User: The target is a KTSC domain-containing protein from an unclassified Lysobacter.

Target sequence: MDLDYREVGTDKSWRLDVHYNGVAIGTIRKSADGLRHEYYHGVGNDFAYAYSKTDLDDLKSLLAVRLARTALITSGLMI

Starting nanobody, numbered sequentially: EVQLVESGGGLVQPGRSLTLSCAASGFTISSNDMTWYRQAPGKQRELVAFINSGSTTYADSVKGRFTISRDNAKNSIYLQMNSLRPEDTALYYCAAIIIIDSARGDRMIYWGQGTQVTVSS

The predicted pose of the binder on its target:
Amino acid sequence: MDLDYREVGTDKSWRLDVHYNGVAIGTIRKSADGLRHEYYHGVGNDFAYAYSKTDLDDLKSLLAVRLARTALITSGLMI
Amino acid sequence: EVQLVESGGGLVQPGRSLTLSCAASGFTISSNDMTWYRQAPGKQRELVAFINSGSTTYADSVKGRFTISRDNAKNSIYLQMNSLRPEDTALYYCAAIIIIDSARGDRMIYWGQGTQVTVSS
Repeated sequence: MDLDYREVGTDKSWRLDVHYNGVAIGTIRKSADGLRHEYYHGVGNDFAYAYSKTDLDDLKSLLAVRLARTALITSGLMI
Repeated sequence: EVQLVESGGGLVQPGRSLTLSCAASGFTISSNDMTWYRQAPGKQRELVAFINSGSTTYADSVKGRFTISRDNAKNSIYLQMNSLRPEDTALYYCAAIIIIDSARGDRMIYWGQGTQVTVSS
């Protein structure tokens, strides 16, 4: 079960497309002031970020814990 | 403790309306971003509606049919769903995006258990 981060764009258009087992589940973008990283959960979501951290590696670690649990639900497994 | 309890789901015929409710406790909804997500079997959880202090936003697939609202006195949000279609069949989740560290700007999402909406002839 793998999270994969695909970097797209540079500077102001920069984002990471987040894939779980090859399926796009959300994106990471920089905050407006450029100081934080924000995770937007769900396809087509560019308006409601669910998690934010200053350090990108901290955000990736948080996603790994949270999305592994959420991905079981998302893949059709009931909790 | 943060809790979100959804209610109002059920079985309805296409073209009918349904109102979902989400009662929040352990935090004040007026200070936080609130959302509705939905998840159909075998599909990814998708954001349906979002409300913050100044605006509302909707997924394209529900725009014009669904309305998110909040009642700060009852610490609750609602999703009015009109002109329901079979494609709207899903488990609907209320979610809150709460600031957990103002100095660092850290936010986390908290989920309810979901309420089932089934649109079928």

Reply: All structures and binding outcomes here are computed predictions, untested by experiment.

User: The first round changes glycine 105 to aspartate and isoleucine 109 to alanine in the binder's CDR3. What happens?

Reply: Gly105 hydrogen-bonds through its backbone to target Ser52, while Ile109 pairs backbones with target Ala50 and rests against Ala50 and Tyr51. The variant is predicted to bind worse, so the start remains the working design. No reliable pose emerges, and either replacement could be responsible.

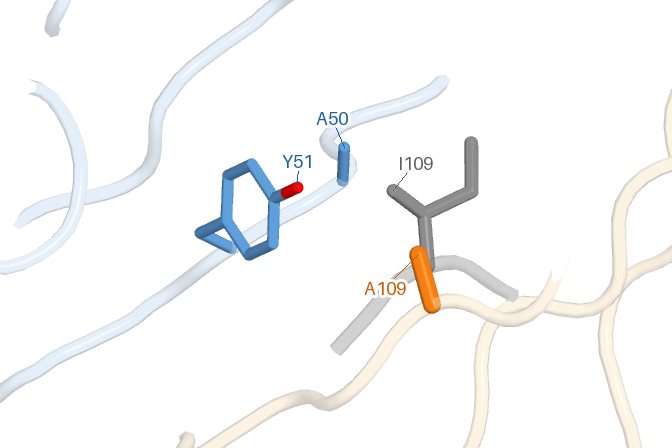
Isoleucine 109 to alanine, overlaid on the earlier pose, with the old side chain gray, the new orange, and target Ala50 and Tyr51 blue. Here and below, any dashes link polar atoms that lie close in one sampled model; the text goes by what most predictions agree on, which may be fewer bonds.

User: What about glycine 105 to aspartate alone, at that contact with target Ser52?

Reply: This is predicted to improve binding and becomes the working design. Asp105 forms a salt bridge with target Arg36 and a hydrogen bond with Ser52, probably outweighing a few contacts its neighbours lose. That points to the small Ala109 as the previous round's liability.

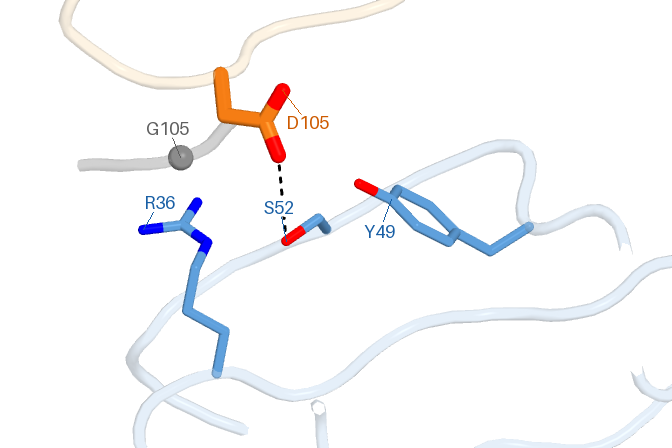
Glycine 105 to aspartate, with target Arg36, Tyr49 and Ser52.

User: And alanine 59 to phenylalanine in CDR2, with arginine 107 to alanine in CDR3?

Reply: Ala59 only grazes target Phe47, whereas Arg107 lies against target Tyr49 and hydrogen-bonds to it. The pair is predicted to be strongly deleterious and cannot be placed with confidence. Losing the arginine's grip is a plausible cause, though the two effects are not separated.

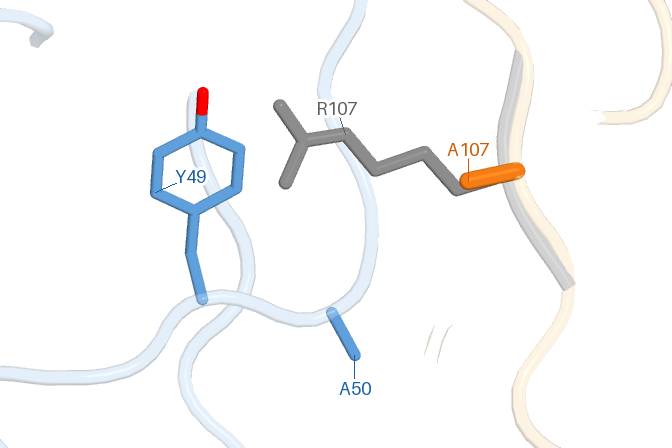
Arginine 107 to alanine on the earlier pose, with target Tyr49 and Ala50.

User: How does isoleucine 109 to tyrosine fare?

Reply: In the working design, Ile109 leans on target Tyr51. Tyrosine is predicted to bind far worse. Its placement is uncertain, but the ring with its polar hydroxyl may be hard to accommodate here.

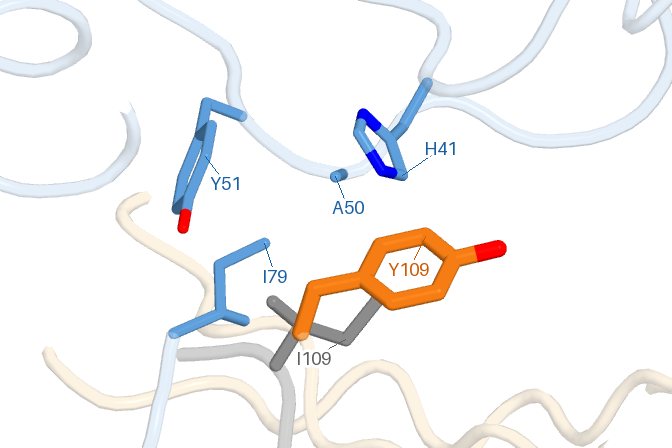
Isoleucine 109 to tyrosine, with target His41, Ala50, Tyr51 and Ile79.

User: What about phenylalanine 50 to isoleucine together with isoleucine 109 to leucine?

Reply: The binder's Phe50, in CDR2, contacts target Phe47 and Ala48, and Ile109 meets target Tyr51. These replacements are predicted to impair binding, leaving no dependable pose. Both preserve hydrophobicity, so shape probably matters at one or both sites.

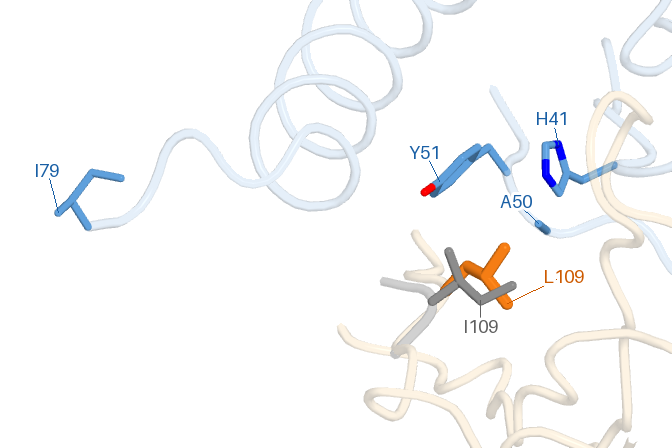
Isoleucine 109 to leucine, near target His41, Ala50, Tyr51 and Ile79.

User: Next come threonine 57 to tyrosine in CDR2 and arginine 104 to tryptophan in CDR3.

Reply: Thr57 touches target Phe47, and the backbone of Arg104 hydrogen-bonds to target Arg36. The combination is predicted to destabilize the complex. With the geometry unresolved, neither bulky ring can be singled out.

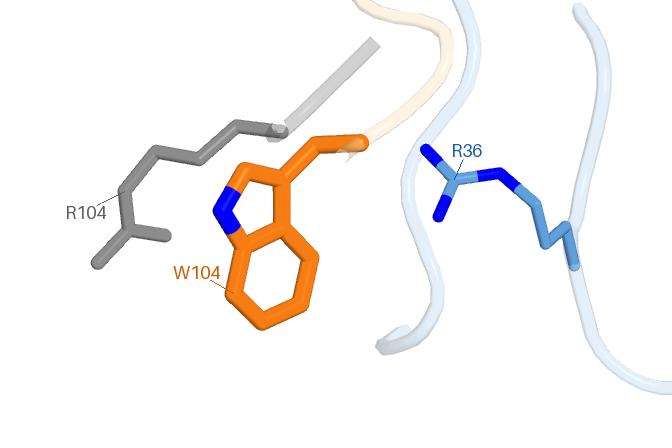
Arginine 104 to tryptophan, beside target Arg36.

User: What does isoleucine 97 to glycine do?

Reply: Ile97, in CDR3, sits against target Ala50. Binding is predicted to be much worse, with no trustworthy arrangement of the partners. Glycine removes the hydrophobic side chain and may also loosen the base of the loop.

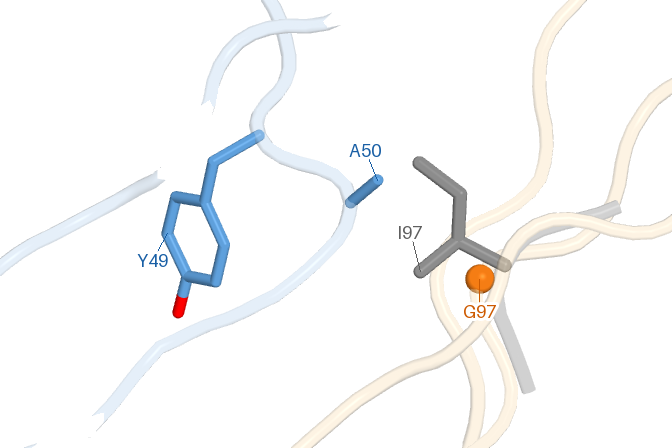
Isoleucine 97 to glycine, with target Tyr49 and Ala50.

User: And aspartate 105 to tryptophan?

Reply: Asp105 holds target Arg36 by a salt bridge and Ser52 by a hydrogen bond. Tryptophan is predicted to be deleterious. Its contacts are unclear, but it presumably gives up the charge pairing while crowding the loop.

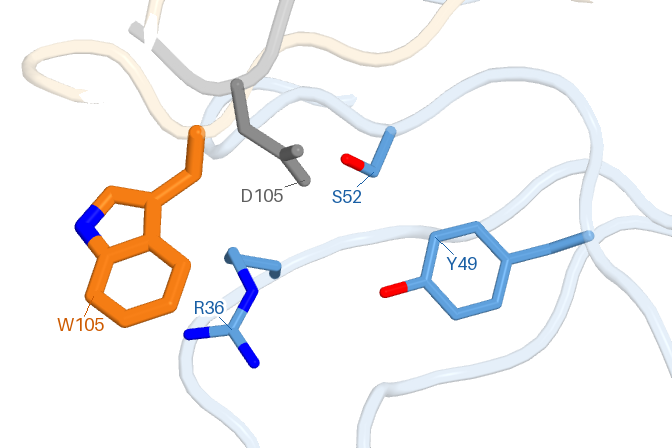
Aspartate 105 to tryptophan, with target Arg36, Tyr49 and Ser52.

User: What follows from phenylalanine 50 to proline?

Reply: The binder's ring covers target Phe47 and Ala48. Proline is predicted to impair binding severely, and no credible pose results. It cannot offer the same aromatic surface and, lacking a backbone amide hydrogen, may distort the binder's strand.

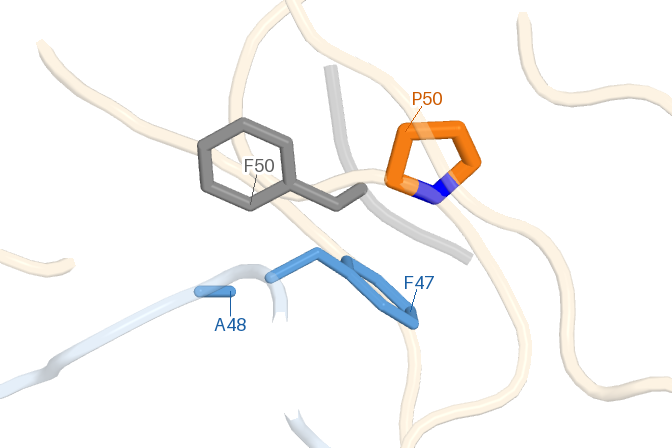
Phenylalanine 50 to proline on the earlier pose, with target Phe47 and Ala48.

User: How about aspartate 106 to tyrosine?

Reply: Asp106, in CDR3, forms a salt bridge with target Lys53. The replacement is predicted to destabilize the complex greatly. The structure is too uncertain to read, but losing the negative charge opposite the lysine is a likely cost.

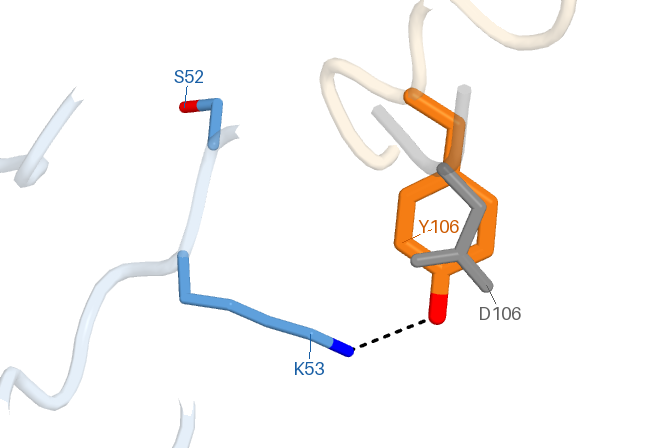
Aspartate 106 to tyrosine, near target Ser52 and Lys53.

User: And its neighbour, methionine 108 to tryptophan?

Reply: Met108 lies along target Arg66, on a helix. This variant is predicted to bind far worse and has no well-defined placement. A rigid indole may fit less readily there than a flexible chain.

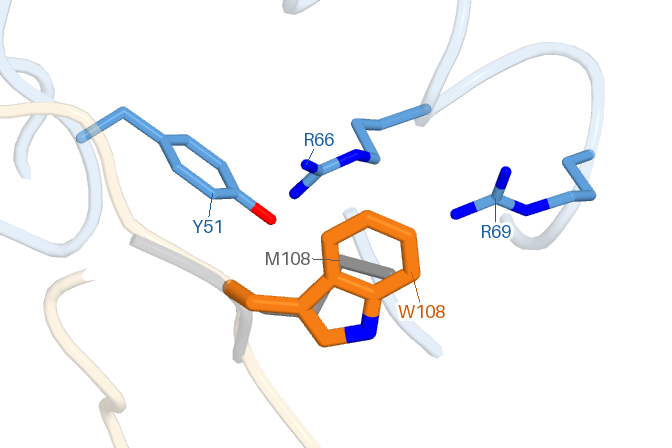
Methionine 108 to tryptophan on the earlier pose, with target Tyr51, Arg66 and Arg69.

User: What happens with arginine 107 to methionine?

Reply: Arg107 both presses against target Tyr49 and hydrogen-bonds to it. Methionine is predicted to be highly deleterious, with the binding mode left unsettled. A long nonpolar chain apparently cannot stand in for arginine's charged, hydrogen-bonding tip.

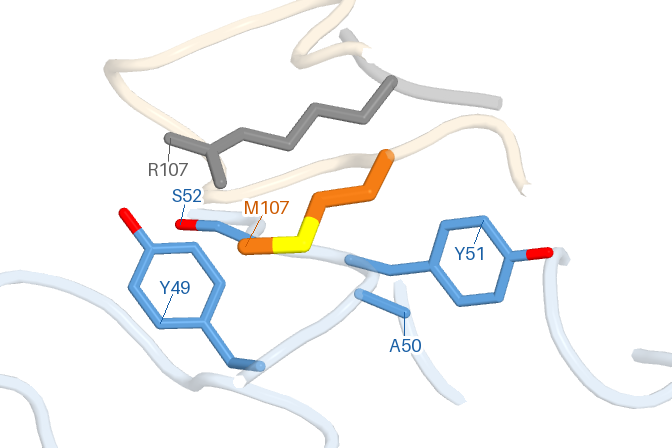
Arginine 107 to methionine on the earlier pose, with target Tyr49 through Ser52.

User: What about threonine 57 to arginine plus methionine 108 to glutamate?

Reply: Thr57 rests on target Phe47, and Met108 on target Arg66. Together the replacements are predicted to be beneficial, and both join Asp105 in the working design. Arg57 keeps the Phe47 contact and adds a salt bridge to target Asp46. Glu108 sits against target Tyr51 and Arg66, hydrogen-bonds to Tyr51, and forms salt bridges with Arg66 and Arg69. Binder Trp111 loses touch with target Met78. Better charge matching probably explains the gain, though this round cannot apportion the credit.

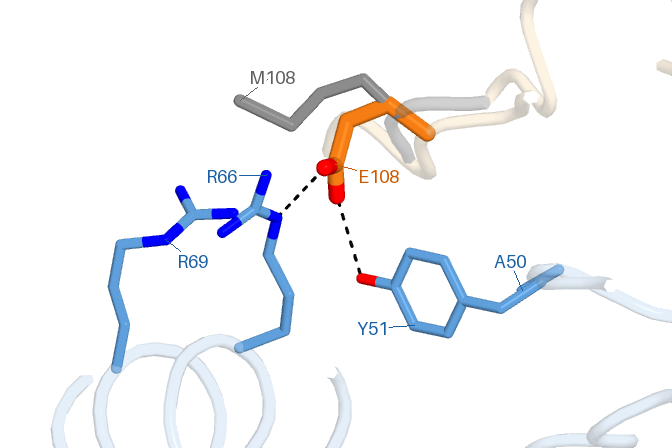
Methionine 108 to glutamate, with target Ala50, Tyr51, Arg66 and Arg69.

User: How do aspartate 106 to asparagine and arginine 107 to asparagine fare together?

Reply: Asp106 pairs with target Lys53, and Arg107 engages target Tyr49. Predicted binding is far worse. Asn106 makes a hydrogen bond in place of the salt bridge, and Asn107 merely skims target Tyr49 through Ser52. Binder Arg104, Asp105 and Glu108 also lose hydrogen bonds, suggesting that one or both replacements unsettle the wider loop.

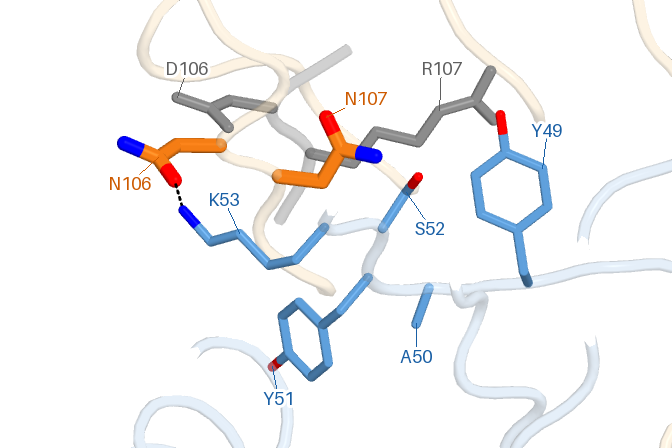
Aspartate 106 and arginine 107 to asparagine, along target Tyr49 through Lys53.

User: And isoleucine 109 to phenylalanine?

Reply: Ile109 now contacts target Ala50. The change is predicted to be neutral, so isoleucine stays. Phe109 reaches target His41, Ala50 and Tyr51, and binder Arg107 and Trp111 gain contacts, but Glu108 loses its hold on Tyr51. These shifts may cancel. The contrast with tyrosine hints that the hydroxyl is the difficulty, although the working design differs between those rounds.

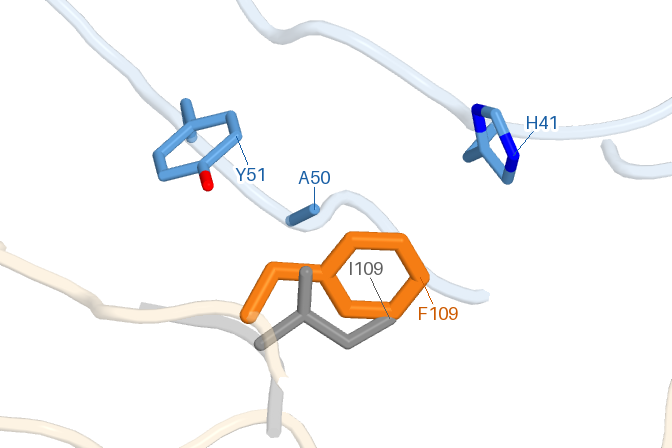
Isoleucine 109 to phenylalanine, with target His41, Ala50 and Tyr51.

User: What does glutamate 108 to tryptophan do?

Reply: Glu108 bonds to target Tyr51, Arg66 and Arg69. Tryptophan is predicted to impair binding. It touches both arginines but cannot form salt bridges with them, which probably accounts for the decline. Binder Arg57 also loses its bridge to target Asp46.

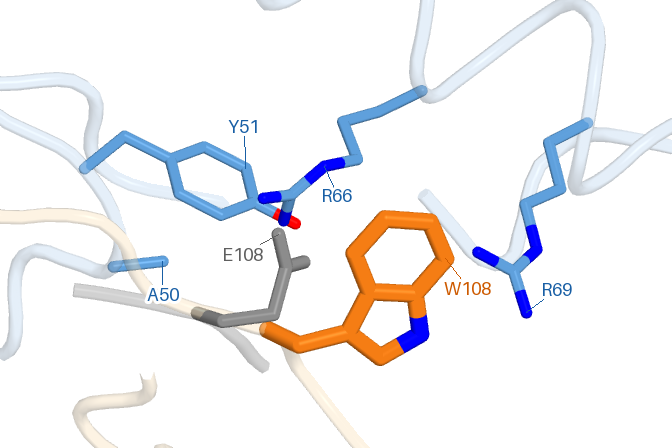
Glutamate 108 to tryptophan, with target Ala50, Tyr51, Arg66 and Arg69.

User: And glutamate 108 to lysine, at those same contacts?

Reply: Lysine is predicted to destabilize the complex. It hardly meets target Tyr51 and Arg66, as might be expected for a positive charge facing arginines.

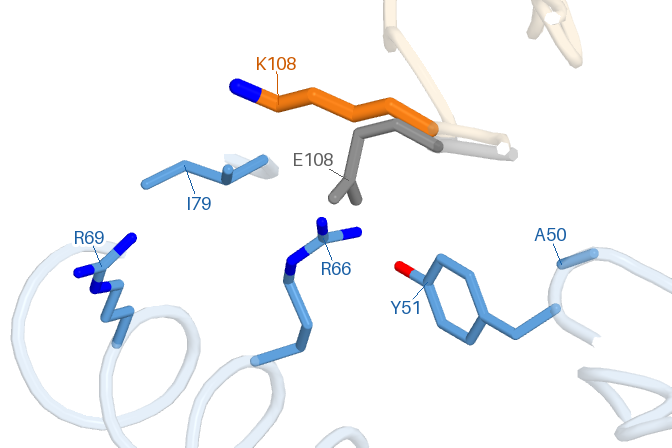
Glutamate 108 to lysine, near target Tyr51, Arg66 and Arg69.

User: What about aspartate 105 to glycine?

Reply: By now Asp105 hydrogen-bonds to target Tyr49 and Ser52 and lies against Tyr49, without its earlier salt bridge to Arg36. Glycine is predicted to improve binding greatly and enters the working design.

Gly105 itself scarcely reaches target Arg36 and Ser52, but the pose shifts. In the binder's framework, Gln44 moves from target Val23 to Ile25, the Arg45 backbone bonds to target His41 as Tyr37 lets go, and Leu47 gains target Ala48. The local contacts do not explain the gain. Glycine's flexibility may allow a better overall fit once Arg57 and Glu108 are present, since aspartate is favored without them.

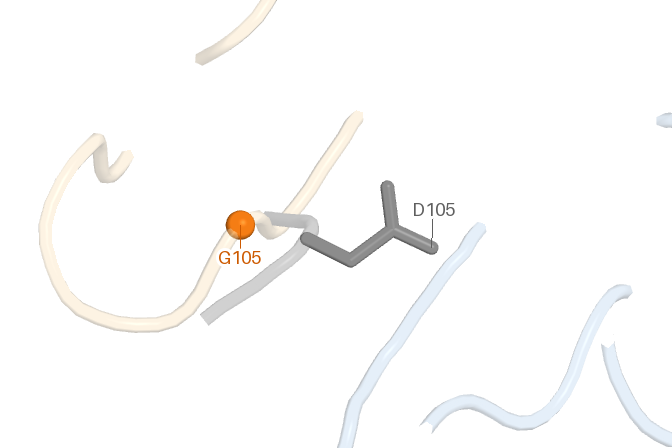
Aspartate 105 to glycine, with the old binder overlaid on the new pose and no target residue close enough to draw.

User: Which design is best overall?

Reply: It is this one: EVQLVESGGGLVQPGRSLTLSCAASGFTISSNDMTWYRQAPGKQRELVAFINSGSTRYADSVKGRFTISRDNAKNSIYLQMNSLRPEDTALYYCAAIIIIDSARGDREIYWGQGTQVTVSS

It differs from the start only by threonine 57 to arginine and methionine 108 to glutamate. It is predicted to bind far better, with a confidently modelled interface.

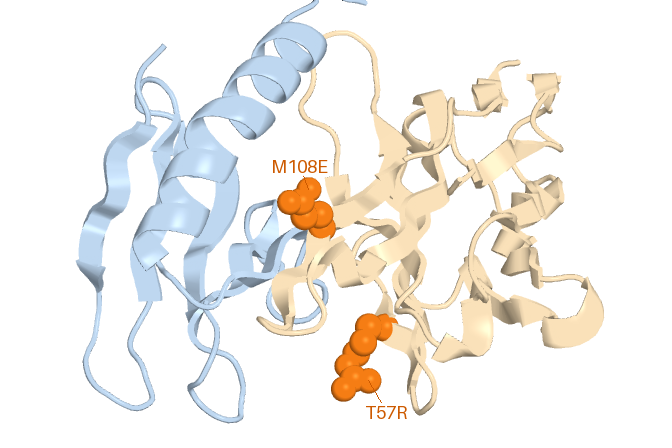
The final complex, with the target pale blue, the binder pale orange, and side chains that differ from the start as orange spheres.

User: What does this target want from a binder?

Reply: The predictions favor a CDR3 that runs along target Tyr49 to Lys53, pairing backbones through binder positions 107 and 109. They favor acidic residues facing the target's positive charges: Asp106 with Lys53, and Glu108 with Lys53 and Arg66 in the final pose. Binder Arg107 suits target Tyr49, while hydrophobic Ile97 and Ile109 cover target Ala50, with phenylalanine tolerated at 109.

Around target Phe47, they favor binder Leu47, an aromatic Phe50 and Arg57, although that arginine is never assessed alone and its salt bridge is absent from the final pose. Position 105 depends on context, with glycine preferred alongside Arg57 and Glu108.

The predictions argue against glycine at binder position 97, proline at 50, tryptophan at 105 or 108, lysine at 108, alanine or tyrosine at 109, and giving up the charged side chains at 106 and 107.